# Minibinder variants against a winged helix-turn-helix protein

Our target was a winged helix-turn-helix domain-containing protein from Chloroflexota, or possibly one domain of it. The site spanned helices, strands and loops, mixing aromatic side chains with charged and polar ones.

Target sequence: MIQLTLVQLKAYQARTFCLNPELLLKTPQDAIRFVNERGFVFFWPVKGFTFPSLWAAVAGDRPVPDDHDDPANITWSWKDDLLDQHVWYYGRVLKHKNAFISYDLLPSFYALSPNYGSPEDDIEEDYRLGHLTLESKLIFDTLLEKGPLDTINLRKEAHLTGQNSKSPFNRALDQLQRDFRILPTAIADVGAWHYAFKYDLTHRVYPDLIEEARPISESQARRNLVLAHLRSLGVTREHDITSLFHWEPAVTHRTVESLKKTGEILPEVFLENSQDAWVGTLEIINKMEGSRINY

Starting minibinder, 84 residues: MKEFSDEQVQIVFNFVKEAIEVGDIDKLKELAEKHDLGDLTDLVEYFIIFVKESDDDISDFIQLFNLSPLIQYMFIFLFKIFRQ

The predicted pose of the binder on its target:
Amino acid sequence: MIQLTLVQLKAYQARTFCLNPELLLKTPQDAIRFVNERGFVFFWPVKGFTFPSLWAAVAGDRPVPDDHDDPANITWSWKDDLLDQHVWYYGRVLKHKNAFISYDLLPSFYALSPNYGSPEDDIEEDYRLGHLTLESKLIFDTLLEKGPLDTINLRKEAHLTGQNSKSPFNRALDQLQRDFRILPTAIADVGAWHYAFKYDLTHRVYPDLIEEARPISESQARRNLVLAHLRSLGVTREHDITSLFHWEPAVTHRTVESLKKTGEILPEVFLENSQDAWVGTLEIINKMEGSRINY
Amino acid sequence: MKEFSDEQVQIVFNFVKEAIEVGDIDKLKELAEKHDLGDLTDLVEYFIIFVKESDDDISDFIQLFNLSPLIQYMFIFLFKIFRQ
């Protein structure tokens, strides 16, 4: 029986999230290493959800400021500067939030995505089945024919410039990003406020990704992602996995049970002041001095 | 990262200041046009919809776009006024 105090868990996460003062990230190279070590992290902390983020790994364990000149805002400069440098995937496939994904784990995310298979052939069927809005299909088709395009020219070329099309256009961009179909490739040099990205189709930007994903079964992809999640958090609950990846609860359960059977995770961890069912990373035993194991 | 001119920073601060003074979310688009926010006016219109039609936190809005810290500041303060 493995028992974990809140102090021990917080100490584990302070190391993996890079929250201790000596671990705080200082350079873009530190950020790349952090993403590669975690496998995936958010850009920005998600309220009410314990998870590593680039911003917190620079700022430390403190509230996100309401001050536009906070030193941790350097993270926006790193994200912008590295966007076209092919050091990580930046997009919205993780919990529908802006996140960084290492190239080591990117094929596992892709293997589970709606975009796996024949992206150019599948778009027509997905639209016919009601999985995509008309605006999403128009944007995808426009990028297929004329991409890459910045947001302003994309609206124009997709014929989505009417007053009533602003909100549907932005929702469609978000949908296509969440579905792994498009991603930002650069910051556009249009508009005075630089909020526009230049977009392209994922299979054009990462032409080898389909082949890299081919040897990875869905079940192996899910196991890879749960293992990385556990290494970052120390312990997790099934509903946190379901929430993070948007899986059906039954799929999450089978994935966790498969990892228990192979001995790749701790099947049961008793967390202080919690009646929830926790599973844990094997690494938590090695990194937590004074832990008691009662069998 | 692209830095904004002192004039652009002042435009944002003047817009936020008047938005606070007016205190009416339905006037934000007119104020954005008055203060010459340009292409940001489209985002202000989307922000009005977001505030009126969802219970989501401001972080969900901010993450939909490439918002520099100055623009994040603008929407965070507007959100404090019109949601809380």

Every structure and binding outcome here came from computational prediction, and none was measured. Each candidate was made from, and compared with, the best design so far, which we'll call the parent.

1. The first candidate combined M1Y, N66L and Q72Y. Binder Met1 had rested on target Ser77, and binder Gln72 on target Trp44 and Trp76. The binder's loop residue Asn66 had hydrogen-bonded to target Lys79 and touched Ile187, Tyr195 and Phe197. Relative to the parent, predicted binding deteriorated. No reliable pose emerged; leucine could not have kept that side-chain hydrogen bond, but any of the mutations might have been responsible.

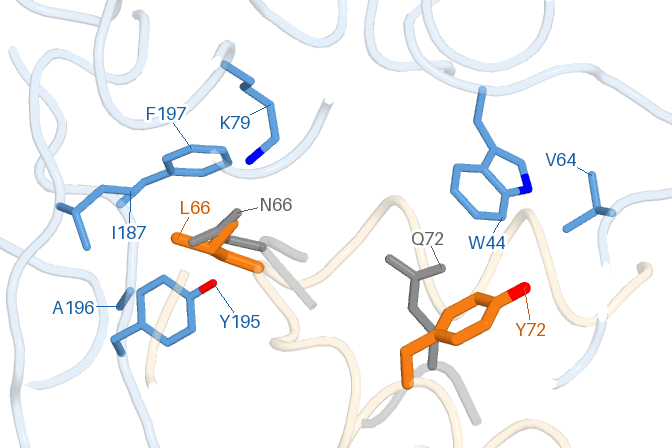
N66L and Q72Y near target Trp44, Lys79 and Tyr195, with old side chains gray, new ones orange and target residues blue. Throughout, dashed lines are the polar contacts of just the one model drawn; some don't hold up in repeat predictions, and the text doesn't count them.

2. I76R replaced an isoleucine in binder helix 5 that had grazed target Pro65 and Asp66. The target was predicted to be bound probably less well than by the parent. The placement was uncertain, and such faint contacts offered no explanation.

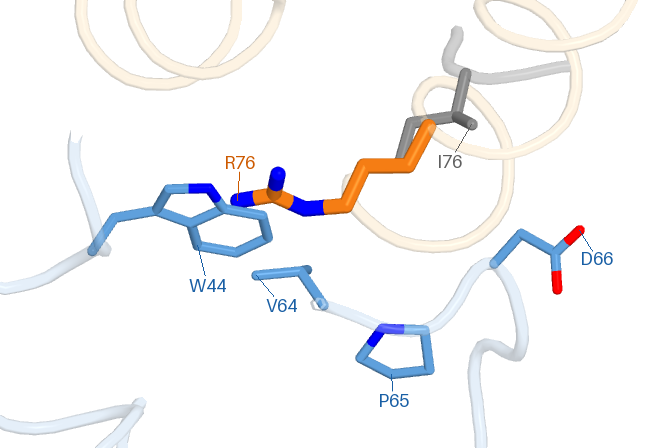
I76R, laid onto the parent's pose, near target Trp44, Pro65 and Asp66.

3. F4M changed a binder loop residue that had leaned on target Trp193. The modelled complex was less stable. It lacked a dependable pose, but methionine may have matched the flat tryptophan less well than an aromatic ring did.

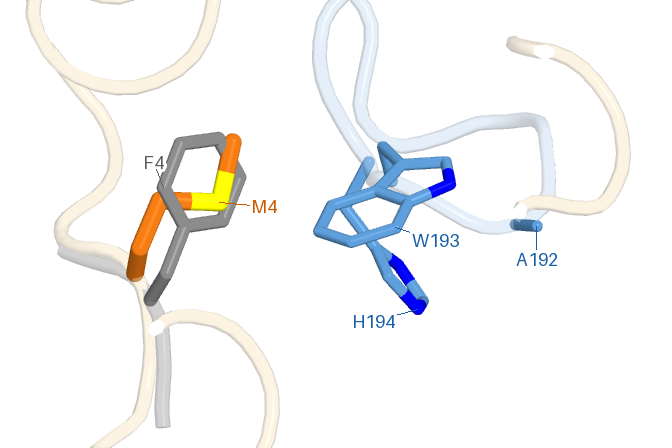
F4M beside target Ala192, Trp193 and His194.

4. N66H altered only the binder asparagine that had bonded to target Lys79. Set against the parent, its predicted binding was inferior. Its contacts were unresolved; perhaps the bulkier ring could not reproduce asparagine's hydrogen-bond geometry.

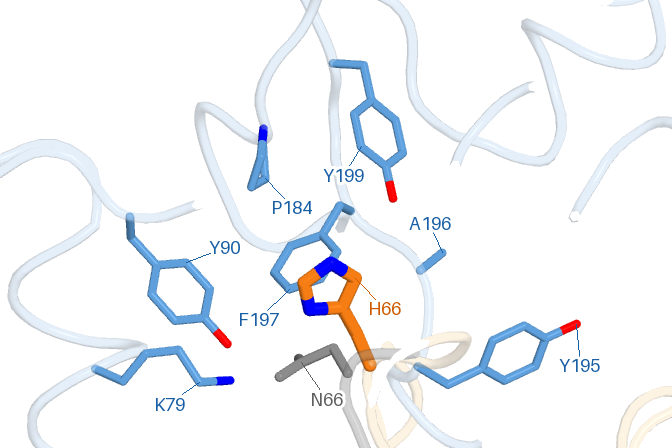
N66H, overlaid on the parent's pose, near target Lys79, Tyr195 and Phe197.

5. Next came L37Y, L40A and I49L. The backbone of binder Leu37 had bonded to target Trp193. In binder helix 3, Leu40 had lain against target Trp193 and Tyr195, while Ile49 had skimmed target Ser167 and Arg171. Computed binding weakened, with no clear docking. Alanine may have removed useful hydrophobic contact, though its effect was not isolated.

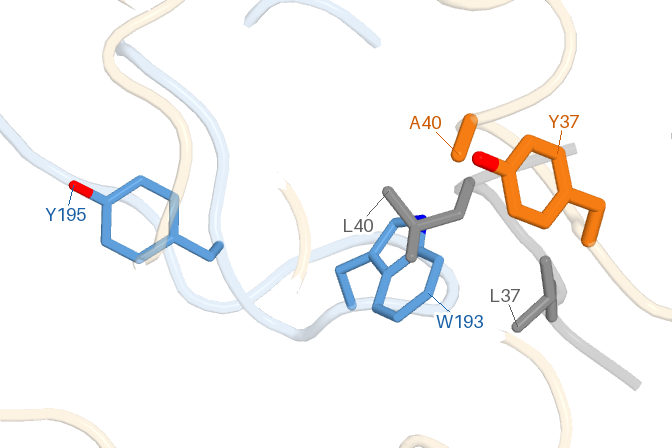
L37Y and L40A with target Trp193 and Tyr195.

6. Y46D replaced a tyrosine in binder helix 3 that had touched target Asn170. The target was expected to be bound worse than by the parent. No trustworthy pose was found, suggesting that this parent depended on the larger side chain for support.

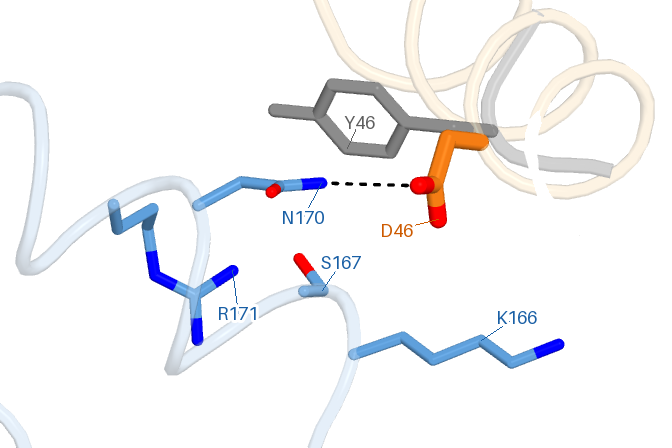
Y46D near target Lys166, Asn170 and Arg171.

7. F4H, I11D and K29S came together. Binder Phe4 had pressed on target Trp193, which binder Ile11 only brushed, and binder Lys29 had just reached target Gln163. The predicted complex was less stable, and its geometry uncertain. Added polarity around the tryptophan was a plausible cause, although the mutations could not be separated.

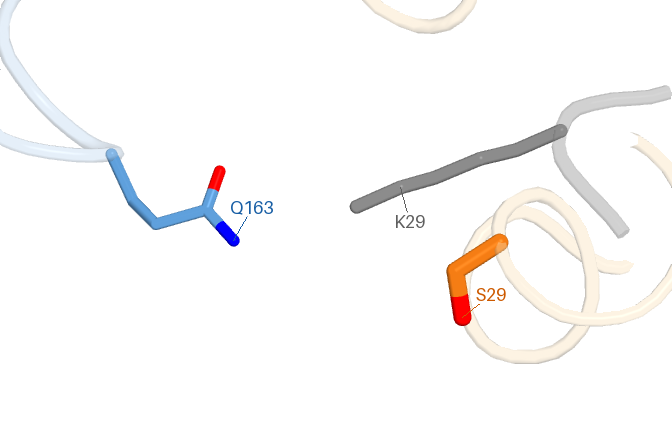
K29S, placed on the parent's pose, with target Gln163.

8. This candidate carried I11V, D57E and L64G. Binder Ile11 and Asp57 had lightly touched target Trp193 and Lys47, respectively, and Leu64, in binder helix 4, had met target Asp174. Its computed binding proved inferior, without a settled pose. Glycine removes side-chain packing and tends to loosen helices, so it was a reasonable suspect.

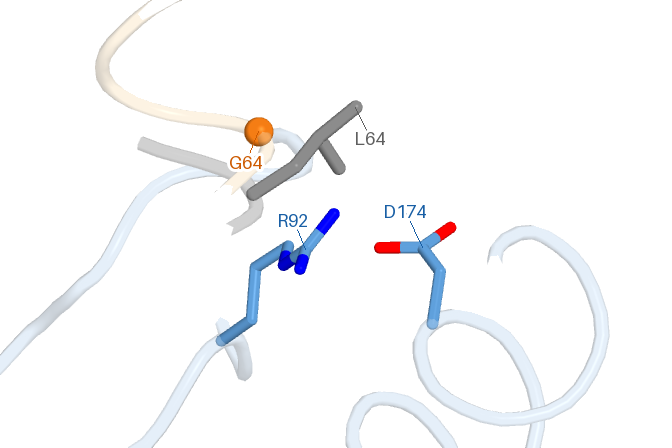
L64G beside target Arg92 and Asp174.

9. F65T changed a residue of binder helix 4 that had rested against target Asn170. Relative to the parent, predicted binding declined. New contacts could not be assigned, but small, branched threonine may have supported both the packing and the helix less well.

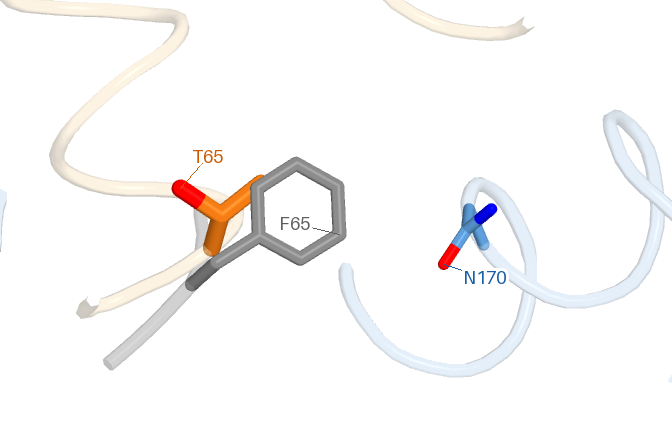
F65T with target Asn170.

10. Then came F13Y, K29H and L37M. Binder Phe13 and Lys29 had made glancing contact with target His68 and Gln163, respectively, and binder Leu37 had its backbone bond to target Trp193. The target was predicted to be held less well, so the starting design remained the parent. With no reliable pose, the cause stayed unclear.

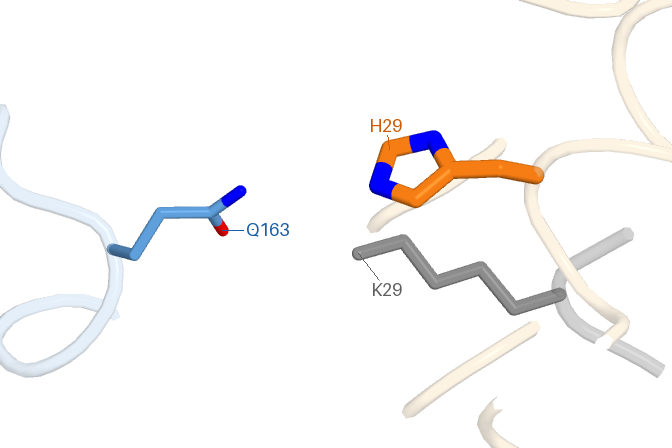
K29H, superimposed on the parent's pose, near target Gln163.

11. L64F, I76R and F77Q were tried together. Binder Leu64 had met target Asp174, binder Ile76 had grazed target Pro65 and Asp66, and binder Phe77 had no steady partner. The modelled complex was far more stable, and this candidate became the parent. Binder Phe64 lay against target Arg92, Asn170 and Leu173, whereas binder Arg76 and Gln77 hardly reached the target. Among other shifts, binder Asn66 gained a hydrogen bond to target Asp80, and binder Leu37 lost its backbone bond. The larger ring plausibly filled the surface along the target helix better, though no candidate tested it alone.

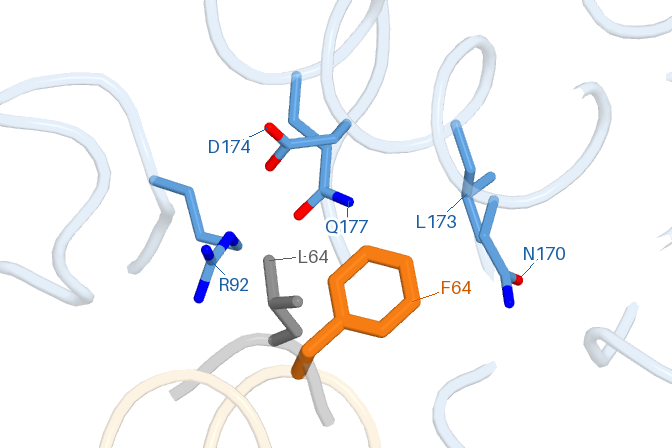
L64F among target Arg92, Asn170, Leu173 and Asp174.

12. Y46D returned in the new parent, where binder Tyr46 had hydrogen-bonded to target Arg155 and touched Lys166 and Asn170. Its predicted binding was about the same as the parent's, and it was not kept. Binder Asp46 formed a salt bridge with target Lys166 and a hydrogen bond to Asn170, while binder Glu45 lost its bridge to that lysine. Gains seemingly offset losses. Notice that the cost of this mutation depended on the surrounding design.

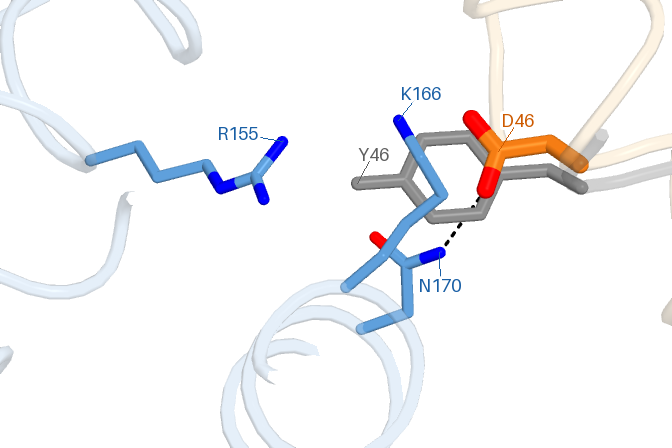
Y46D with target Arg155, Lys166 and Asn170.

13. S59M lengthened a residue in binder helix 4 that had touched target Trp44. Predicted binding persisted essentially unchanged, and the parent stayed. Methionine met the same tryptophan, and although contacts appeared elsewhere with target Trp193 and His194, the extra bulk apparently added little.

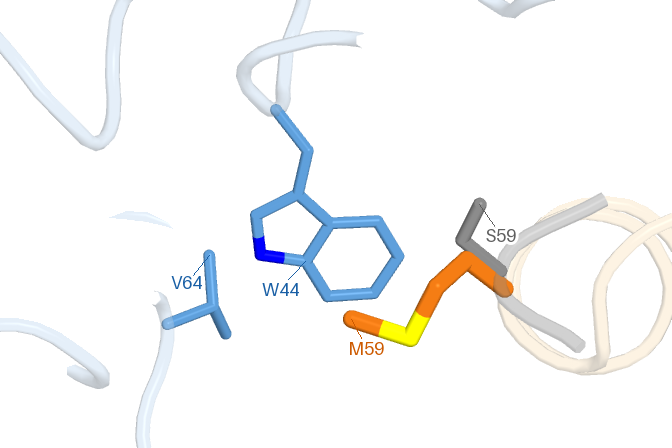
S59M beside target Trp44 and Val64.

14. L37A shortened a binder loop residue that, in this parent, had leaned on target Trp193. The target was predicted to be bound better, and the mutation was carried forward. Alanine had no steady target contact, but binder Lys2 gained a salt bridge to target Asp189 and a hydrogen bond to the Gly191 backbone. Binder Met1 moved from target Tyr195 to Ser77, and some packing was lost, including that of binder Phe64 on target Arg92. The benefit was probably indirect, with the smaller residue letting the binder's N-terminus resettle.

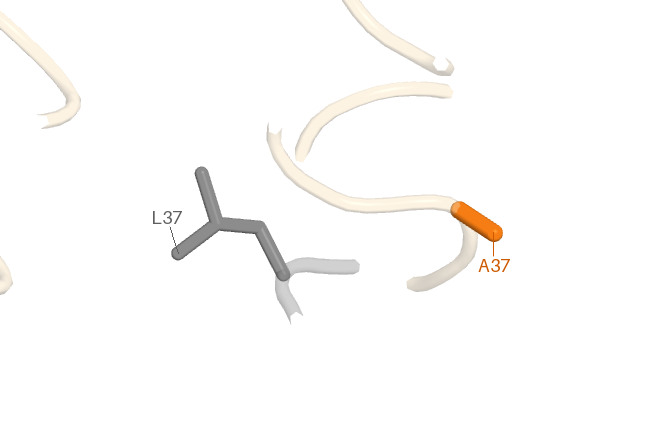
L37A, with the old binder laid onto the new pose and no target residue close enough to draw.

15. Q63M, N66K and Y73H followed. Binder Gln63 had contacted target Trp44, Trp76 and Asn98. Binder Asn66 had hydrogen-bonded to target Lys79, Asp80 and the Tyr195 backbone, and binder Tyr73 had skimmed target Asp66, Asp67 and His68. The computed complex was far less stable, with no convincing pose. Lysine may have broken the hydrogen-bond network and repelled target Lys79, though the other mutations could have contributed.

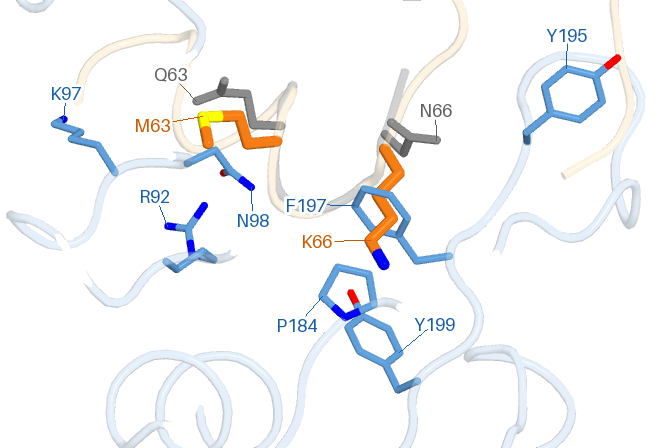
N66K and Q63M, laid onto the parent's pose, near target Lys97, Asn98, Tyr195 and Phe197.

16. D36G removed a binder loop side chain that had hydrogen-bonded to target Trp193. Set against the parent, its predicted binding was practically indistinguishable, and it was not retained. Glycine made no lasting contact; binder Phe65 gained packing on target Asn170, and binder Glu53 lost its bond to target Ser167. The aspartate's hydrogen bond appeared dispensable.

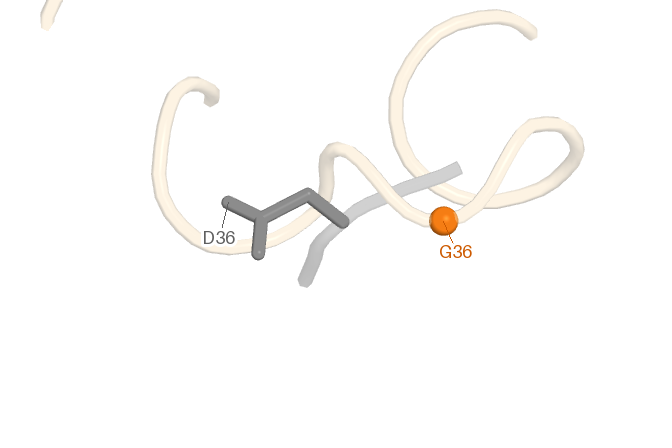
D36G, with the old binder overlaid on the new pose and no target residue near enough to show.

The best design overall was candidate 14, carrying L37A, L64F, I76R and F77Q. It had a confidently modelled interface and was predicted to bind far better than the start.

Final sequence: MKEFSDEQVQIVFNFVKEAIEVGDIDKLKELAEKHDAGDLTDLVEYFIIFVKESDDDISDFIQFFNLSPLIQYMFRQLFKIFRQ

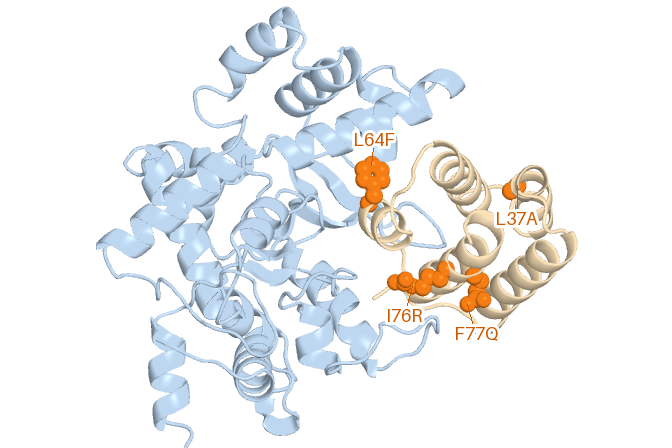
The whole final complex, with the target pale blue, the binder pale orange and side chains that differ from the start as orange spheres.

So what did this target want? The predictions favored a largely hydrophobic surround for target Trp193, including binder Phe4, Ile11, Val12, Leu40 and Ile71, with phenylalanine preferred to methionine at position 4. They favored phenylalanine at binder position 65 and, on evidence from combined mutations, at position 64, against target Asn170, Leu173 and Asp174. They also favored compact, polar asparagine at binder position 66, bonding to target Lys79 and Asp80, and alanine over leucine at binder position 37. Salt bridges from binder Lys2, Glu45, Glu53, Asp60 and Lys80 added to the modelled interface, although those residues were never mutated.

In the later parents, binder positions 36, 46 and 59 tolerated the changes tried. What the predictions suggested avoiding, partly from combined mutations, was polarity at binder positions 4 and 11, loss of bulk at 40, 64 or 65, and replacement of binder Asn66.